The target is a Retrotransposon Copia-like N-terminal domain-containing protein from the Solanaceae. Its site is a helical surface with flanking loops, approached here by an 86-residue minibinder.

Target sequence: MTIGNITSPSDVTLVDDKGNSSSSRPTAFHPDDYTHPCHPLYVHPSDVLGASLVYTPFDGTSYGSWHRNILIALSMRNKLNFINGTTKNPYVGSPVVRQWQRCNDLVISWLTNSLTKEISRSVEYSELAKDIWHELEERWYG

Starting binder: SKGKGGKFTPKELKEDIKLIEEIMNLWRELYLLKMKNKKEPPSEEEKKENDEKFEKLEKLLKKLSVPDNEQHVKELKKMVAELKAQ

The two are predicted to dock like this:
């Protein structure tokens, strides 16, 4: 377990435009650089709208298995933050606001394509992936 | 339904999610270094560091509680193996 956010301080020092800390490591990236594969807003070329995260869409049965598979799949794609409330829509002028919205739309598409049509229609107008997830948990969790 | 014989408690799921996030962050770092190394060959020190990161990655994979036959665990192990072979 990393302690003291060692990666965060190293990441920041790379972007010093005065060059006073030019000994920065090459693997650090600017917080706004969402083209870096480790960035939470990075979208891999295989991450496409309309993909399903599971072989069998959720049909109202076996929620526990489906729920677990979705959490694992989103964790692998570094997008779990979009359903657990740890990320939020950036302010309007933020340099990453459009990329955040793109990622939110991808997660919405993946979630809805992991549901049968009947269940997907009940959540199709949600604008936030976390709201879809919350509704599914309210209806079937526990 | 649950997998064969394996109970997957909320605590084990939470722990596996942390491991998967750590595995994927490390995989992405190695992916970047592999792409960089196609343009700029790595030094011997960089090769050694990369080998150590792959060893750590493989050790993290062994810590997962999710059964090996689970869809996404198979995918994850395939991604690691393919990157190492490059």
């Amino acid at each position: 377990m990393t302690i003291g956010n060692i990666t965060s301080p190293s990441d920041v020092t790379l972007v010093d435009d005065k060059g006073n800390s030019s000994s920065s490591r090459p693997t650090a990236f600017h917080p706004d650089d969402y083209t870096h594969p480790c960035h939470p807003l990075y979208v891999h070329p295989s991450d496409v709208l309309g993909a399903s995260l599971v072989y069998t869409p959720f049909d109202g049965t076996s929620y526990g298995s489906w729920h677990r598979n979705i959490l694992i799949a989103l964790s692998m794609r570094n997008k779990l933050n979009f359903i657990n409330g740890t990320t939020k829509n950036p302010y309007v002028g933020s340099p990453v606001v459009r990329q955040w919205q793109r990622c939110n739309d991808l997660v919405i598409s993946w979630l809805t394509n992991s549901l049968t049509k009947e269940i997907s229609r009940s959540v199709e107008y949600s604008e936030l992936a976390k709201d879809i997830w919350h509704e599914l948990e309210e209806r079937w969790y526990g | 339904s649950k997998g064969k014989g394996g109970k997957f408690t909320p605590k084990e799921l939470k722990e596996d999610i942390k491991l998967i996030e750590e595995i994927m962050n490390l995989w992405r770092e190695l992916y970047l270094l592999k792409m960089k190394n196609k343009k700029e060959p790595p030094s011997e020190e960089e090769k050694k560091e990369n080998d150590e990161k792959f060893e750590k990655l493989e050790k993290l994979l062994k810590k997962l509680s999710v059964p090996d036959n689970e869809q996404h665990v198979k995918e994850l192990k395939k991604m690691v193996a393919e990157l190492k072979a490059q």

The binder initially covers the target's hydrophobic Leu71, Ile72 and Met76, bordered by the positively charged Arg68 and Arg77. All structures and effects come from computing and comparing models, not from measurement. Each trial alters the reference, meaning the best design so far.

## Trial 1

Q: Binder Ile20 rests on target Ile72 and Ser75, while binder Glu29 has no steady contact. What do I20K and E29P do?

A: They are predicted to weaken binding greatly, leaving no reliable pose. Burying lysine's charge and breaking the first helix with proline are both plausible causes.

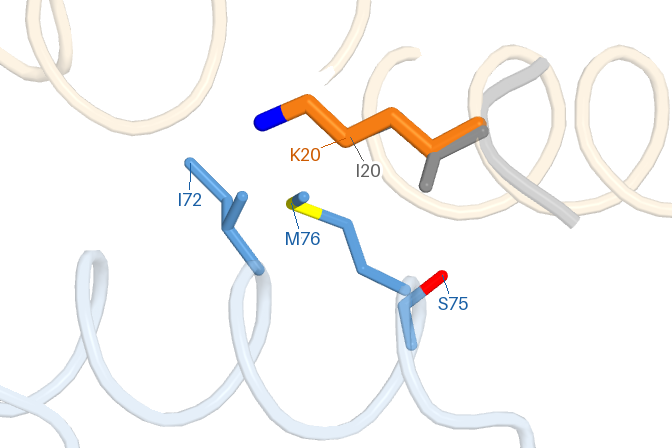
I20K is overlaid on the earlier pose, with the old side chain gray, the new one orange, and target Ile72, Ser75 and Met76 blue. These views use one predicted model apiece and draw its polar contacts as dashes; the text counts only contacts that most of the models share.

## Trial 2

Q: Binder Lys2 lies in a loop without a steady partner, and Glu70 grazes target Asn69. How do K2T and E70D fare?

A: Predicted binding is about the same, so the reference stays. Asp70 keeps the charge and the faint contact. The pose shifts, moving binder Leu13 from target Leu71 to Ile72.

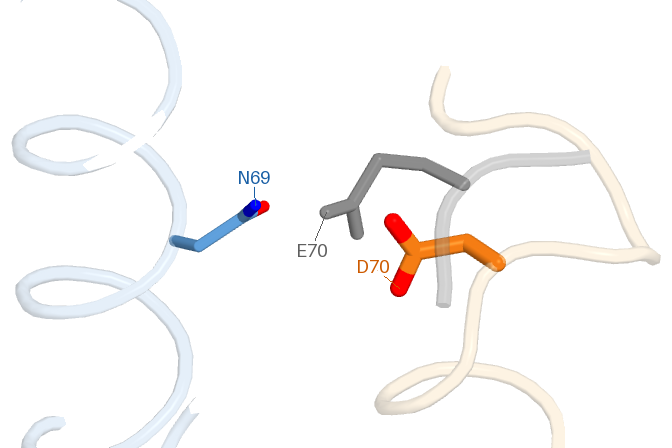
E70D is shown beside target Asn69.

## Trial 3

Q: Binder Glu21 brushes target Ser75 and Leu80. Binder Arg28 lies against target Cys38 and Asn78 and hydrogen-bonds to the Met76 backbone. What follows from E21S with R28E?

A: The variant underperforms severely in silico and cannot be placed confidently. Glutamate reverses arginine's charge and cannot donate its hydrogen bond, though Ser21 may also contribute.

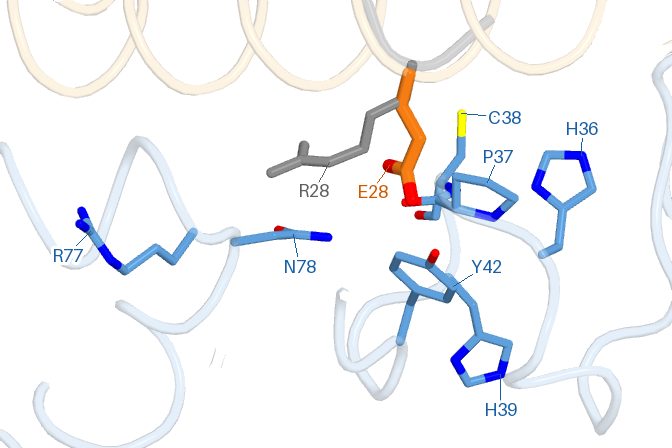
R28E is overlaid on the earlier pose near target Cys38, Arg77 and Asn78.

## Trial 4

Q: Binder Ser1 has no steady contact, while Arg28 bonds to the target's Met76 backbone. What about S1H with R28Q?

A: The pair is expected to reduce affinity sharply, again without a dependable pose. Glutamine is neutral, so losing arginine's reach and charge may explain both results at position 28.

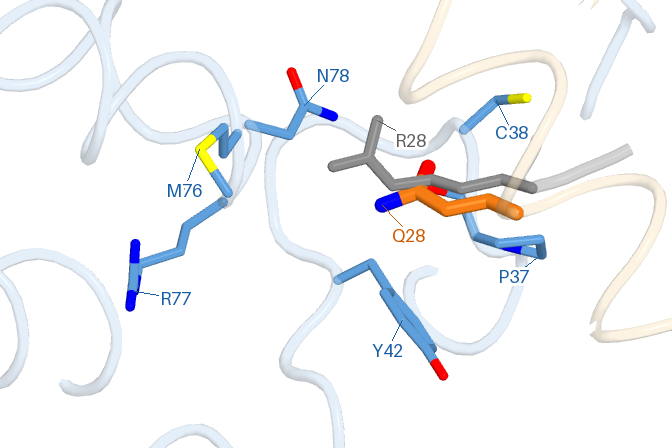
R28Q is shown with target Cys38, Met76 and Asn78.

## Trial 5

Q: Binder Met24 presses against target Met76, and binder Ser1 has no regular partner. How do S1G and M24K compare with the reference?

A: They are predicted to weaken binding. Lys24 bonds to the target's Ser75 backbone, and the pose shifts. Binder Asp16 gains a salt bridge to target Arg68, but binder Arg28 and His72 lose their hydrogen bonds. The new polar contacts seem a poor exchange for these bonds and methionine's packing.

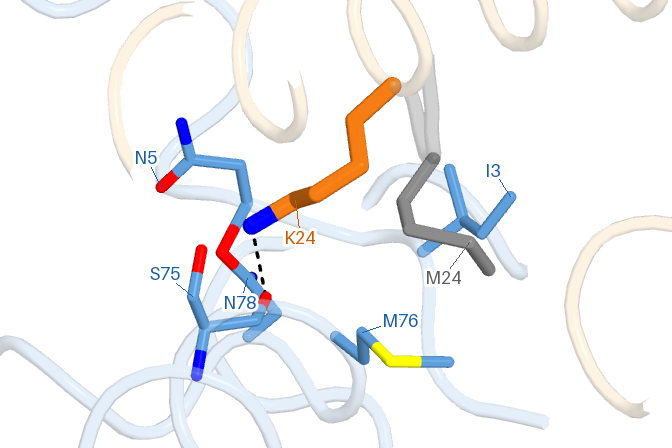
M24K is shown with target Ser75, Met76 and Asn78.

## Trial 6

Q: In the binder's third helix, His72 bonds to the target's Leu53 backbone and nestles among Asn69, Ile72, Ala73 and Met76. Binder Met79 skims target Met76. What do H72F and M79H do?

A: They underperform heavily in silico, with no trustworthy pose. Phenylalanine is larger and lacks histidine's hydrogen-bonding nitrogens, so it may fit poorly, but neither substitution is tested alone.

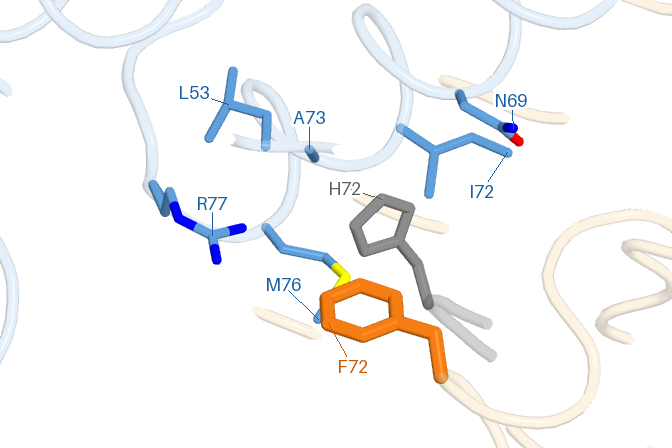
H72F is overlaid on the earlier pose among target Leu53, Asn69, Ile72, Ala73 and Met76.

## Trial 7

Q: Binder Glu21 lightly touches target Ser75 and Leu80, and binder Leu76 meets target Met76. What is the effect of E21Q with L76I?

A: The pair is expected to enhance affinity and enters the reference. Both new residues keep their predecessors' partners, so the contacts do not explain the gain.

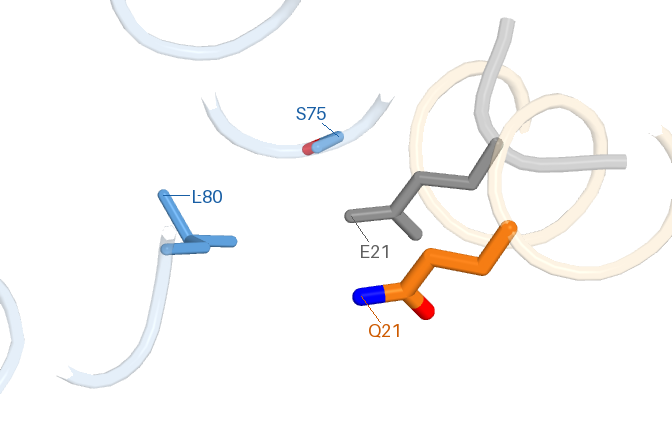
E21Q is shown beside target Ser75 and Leu80.

## Trial 8

Q: The binder's Asn69, in the loop before its third helix, makes no steady contact. How does N69A fare?

A: It outperforms the reference in silico and is carried forward. Ala69 grazes target Asn69 and Ile72. In the shifted pose, binder Asp68 gains a salt bridge to target Arg68 and a backbone hydrogen bond to target Asn69. The smaller side chain probably lets the loop settle against the target.

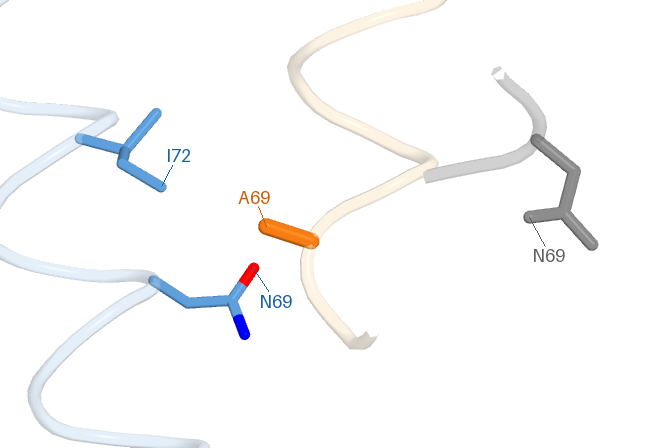
N69A is shown near target Asn69 and Ile72, with the old binder overlaid on the new pose.

## Trial 9

Q: Binder Ile20 now contacts target Ile72, Ser75 and Met76, while binder Gln21 skims target Ser75 and Leu80. What do I20L and Q21L bring?

A: They are predicted to weaken binding substantially. Leu21 packs against target Leu80, but Leu20 loses target Met76, the pose shifts, and binder Asp68 and Glu75 lose their salt bridges. Shape may matter here as much as hydrophobicity.

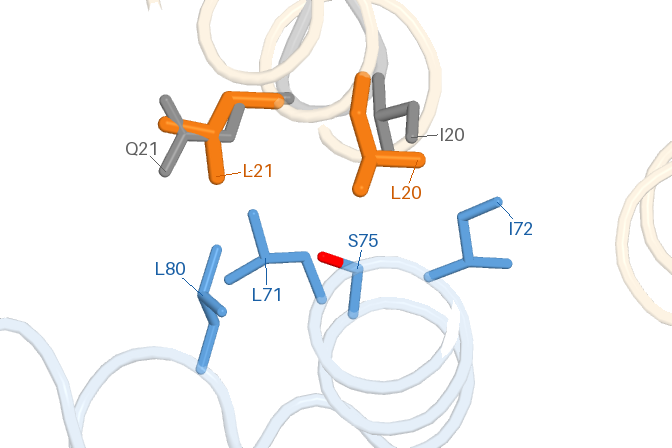
I20L and Q21L are shown near target Ile72, Ser75 and Leu80, with the old binder overlaid on the new pose.

## Trial 10

Q: Binder Leu13 touches target Arg68 and Leu71. Binder Gln71 bonds to the target's Leu53 backbone and rests on Tyr55. What happens with L13E and Q71Y?

A: Expected affinity hardly changes, and the reference stands. Glu13 retains target Leu71, Tyr71 has no steady partner, and binder Trp27 and Tyr31 reach target His44. The Gln71 contacts appear dispensable, or their loss is offset.

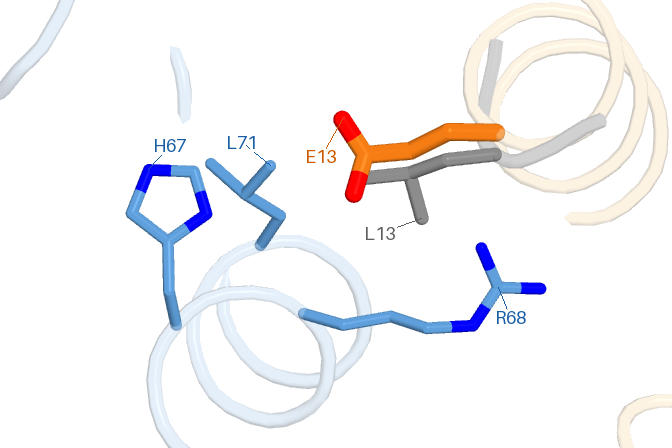
L13E is shown with target His67, Arg68 and Leu71.

## Trial 11

Q: Binder Leu32 leans on target His36 and Pro37, and binder Ile76 on target Met76. How do L32V and I76G fare?

A: The variant underperforms by a wide margin in silico. The pose shifts, and both new residues make only glancing contacts. Glycine removes packing against target Met76 and may loosen the third helix, while valine also suits helices less than leucine does.

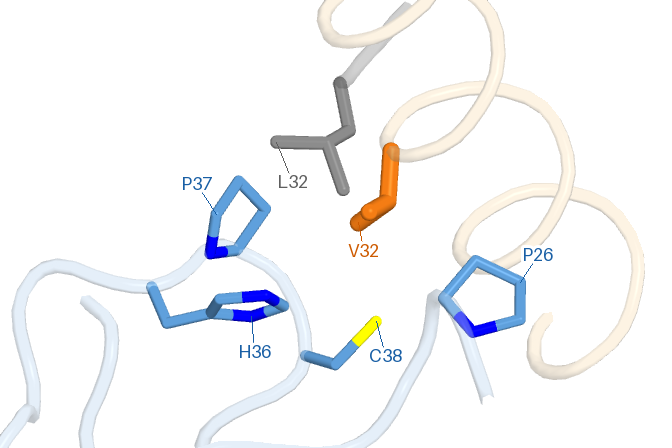
L32V is shown with target Pro26, His36, Pro37 and Cys38.

## Trial 12

Q: Binder Gln21 brushes target Ser75 and Leu80, while binder Gln71 engages target Leu53 and Tyr55. What follows from Q21L with Q71V?

A: These substitutions are expected to reduce affinity greatly. Leu21 settles on target Ser75 in a shifted pose, and Val71 has no steady contact. Because losing Gln71 is tolerated in trial 10, suspicion falls on Leu21, shared with trial 9, although valine could also disturb its helix.

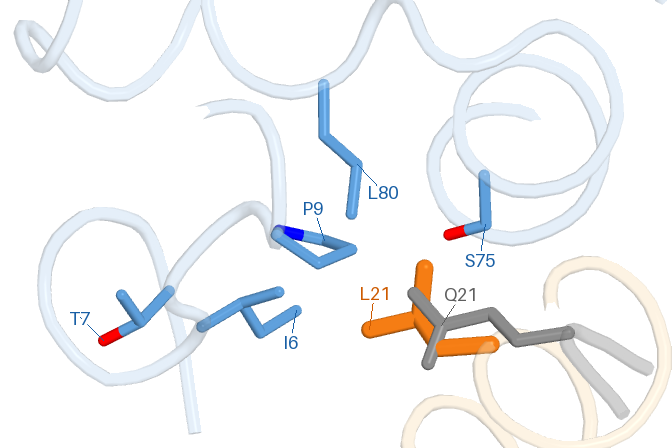
Q21L is shown near target Ser75 and Leu80.

## Trial 13

Q: Binder Ile20 covers target Ile72, Ser75 and Met76. Binder Glu75 touches target Met76 and forms a salt bridge with Arg77. What do I20E and E75R do?

A: They are predicted to weaken binding drastically, and no credible pose emerges. Either could be responsible, since Glu20 would bring charge onto a hydrophobic patch and Arg75 would face the like charge of target Arg77.

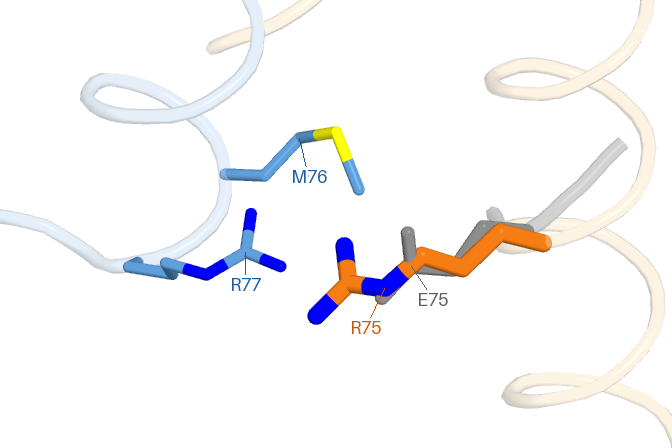
E75R is overlaid on the earlier pose beside target Met76 and Arg77.

## Trial 14

Q: Binder Phe8 reaches from a loop to target Arg68, and binder Leu32 meets target His36 and Pro37. What about F8M with L32A?

A: The pair is predicted to strengthen binding and joins the reference. Met8 keeps target Arg68, Ala32 keeps target Pro37, and a shifted pose brings binder Trp27 and Tyr31 onto target His44. Small, helix-friendly alanine may allow this approach, but its effect cannot be separated from that of Met8.

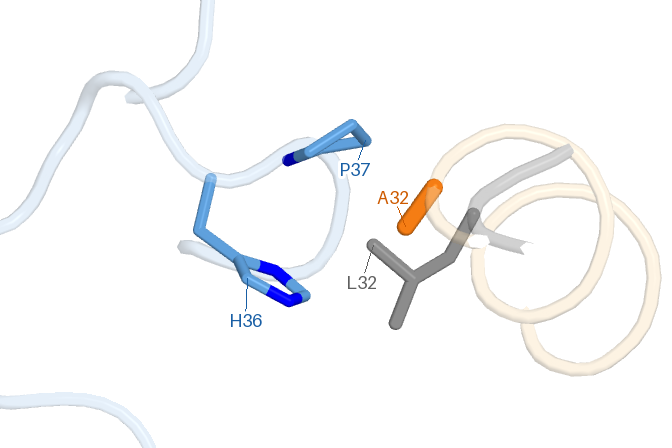
L32A is shown beside target His36 and Pro37.

## Trial 15

Q: Ile17, in the binder's first helix, sits against target Leu71. How does I17Y fare?

A: It underperforms markedly in silico. Tyr17 keeps target Leu71 and adds Leu80, so the contacts alone do not explain the loss. A bulky ring with a polar tip may suit this hydrophobic surface poorly.

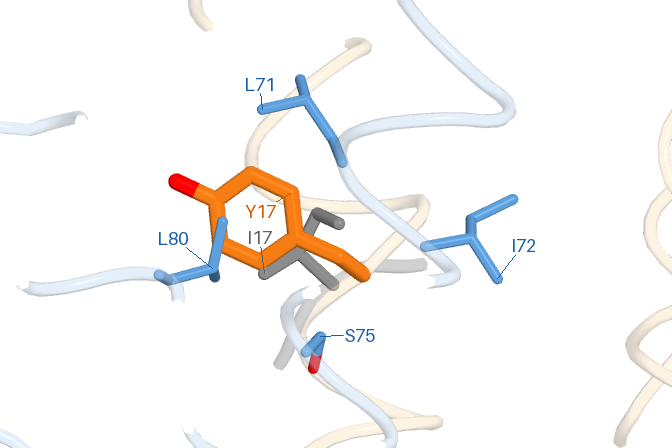
I17Y is shown with target Leu71, Ile72, Ser75 and Leu80.

## Trial 16

Q: Binder Trp27 lies against target His44, and binder Val66 just reaches target Ile72. What do W27Y and V66L change?

A: The variant roughly matches the reference in silico and is not kept. Tyr27 hydrogen-bonds to target His44 and Leu66 packs against target Ile72, but binder His72 loses its bond to target Leu53. Gains and losses may cancel.

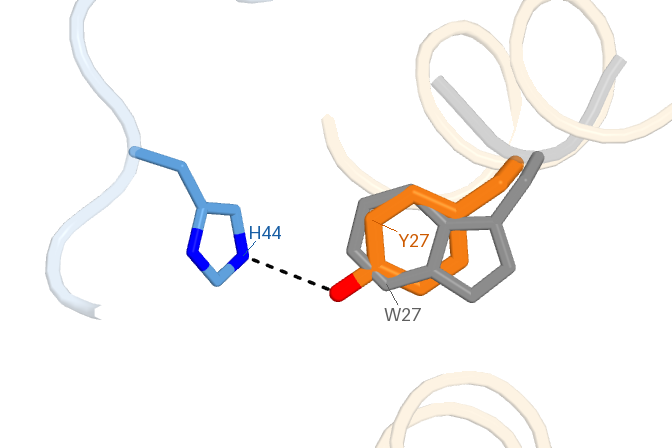
W27Y is shown beside target His44.

## Trial 17

Q: Binder Glu29 now grazes target Cys38. What does E29T do?

A: Predicted affinity stays level, leaving the reference in place. Thr29 rests on target Thr27, and the result suggests that this peripheral position does not need a negative charge.

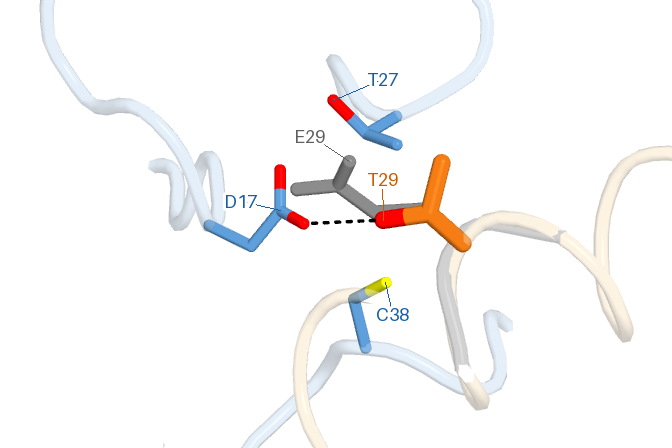
E29T is shown with target Asp17, Thr27 and Cys38.

## Trial 18

Q: Binder Glu29 and Val66 make faint contact with target Cys38 and Ile72, respectively. How do E29Q and V66L fare?

A: Modelled binding is essentially unchanged, and neither is kept. Gln29 meets target Asp17, Thr27 and Cys38, and Leu66 meets target Ile72. Binder His72 loses target Asn69 and, as in trial 16, its Leu53 bond, hinting that Leu66 gains packing at its expense.

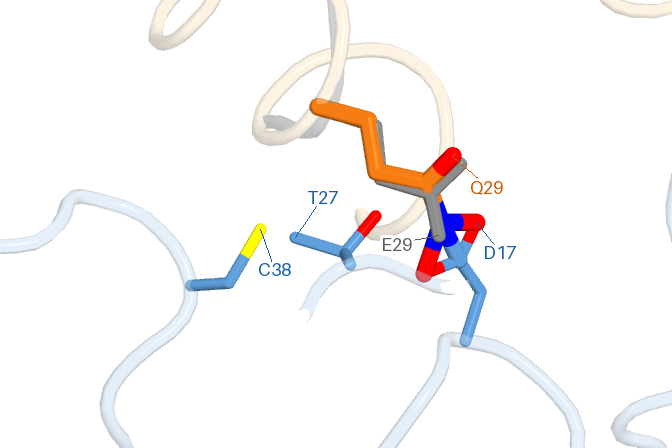
E29Q is shown with target Asp17, Thr27 and Cys38.

## What the target wants

The best design carries F8M, E21Q, L32A, N69A and L76I. It far outperforms the start in silico and has a confidently predicted interface.

Final binder: SKGKGGKMTPKELKEDIKLIQEIMNLWRELYALKMKNKKEPPSEEEKKENDEKFEKLEKLLKKLSVPDAEQHVKEIKKMVAELKAQ

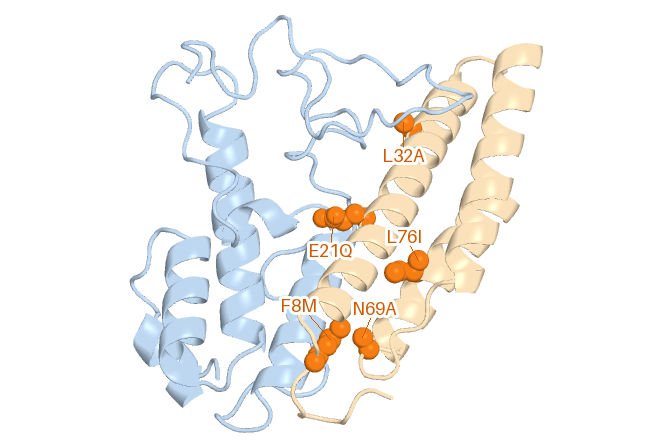
The final complex shows the target in pale blue and the binder in pale orange, with side chains that differ from the start as orange spheres.

The predictions favor a closely fitted hydrophobic center, with binder Ile17, Ile20, Met24 and Ile76 covering target Leu71, Ile72 and Met76. Beside it, they favor keeping the binder's long, positive Arg28 and polar His72 ring, both bonded to the target backbone, and its acidic Asp68 and Glu75 near target Arg68 and Arg77.

Toward the edges, the models prefer alanine at binder position 69. Gln21, Met8 and Ala32 also belong to improved designs, though only through paired substitutions, and the binder's aromatic Trp27 and Tyr31 cover target His44. Binder positions 29, 66 and 70 tolerate modest changes.

Allowing for the ambiguity of pairs, the predictions argue against charge at binder positions 20 and 24, tyrosine at 17, leucine at 21, arginine at 75, and proline or glycine within the contacting helices. Added contacts alone do not ensure better predicted binding, especially when they displace the central ones.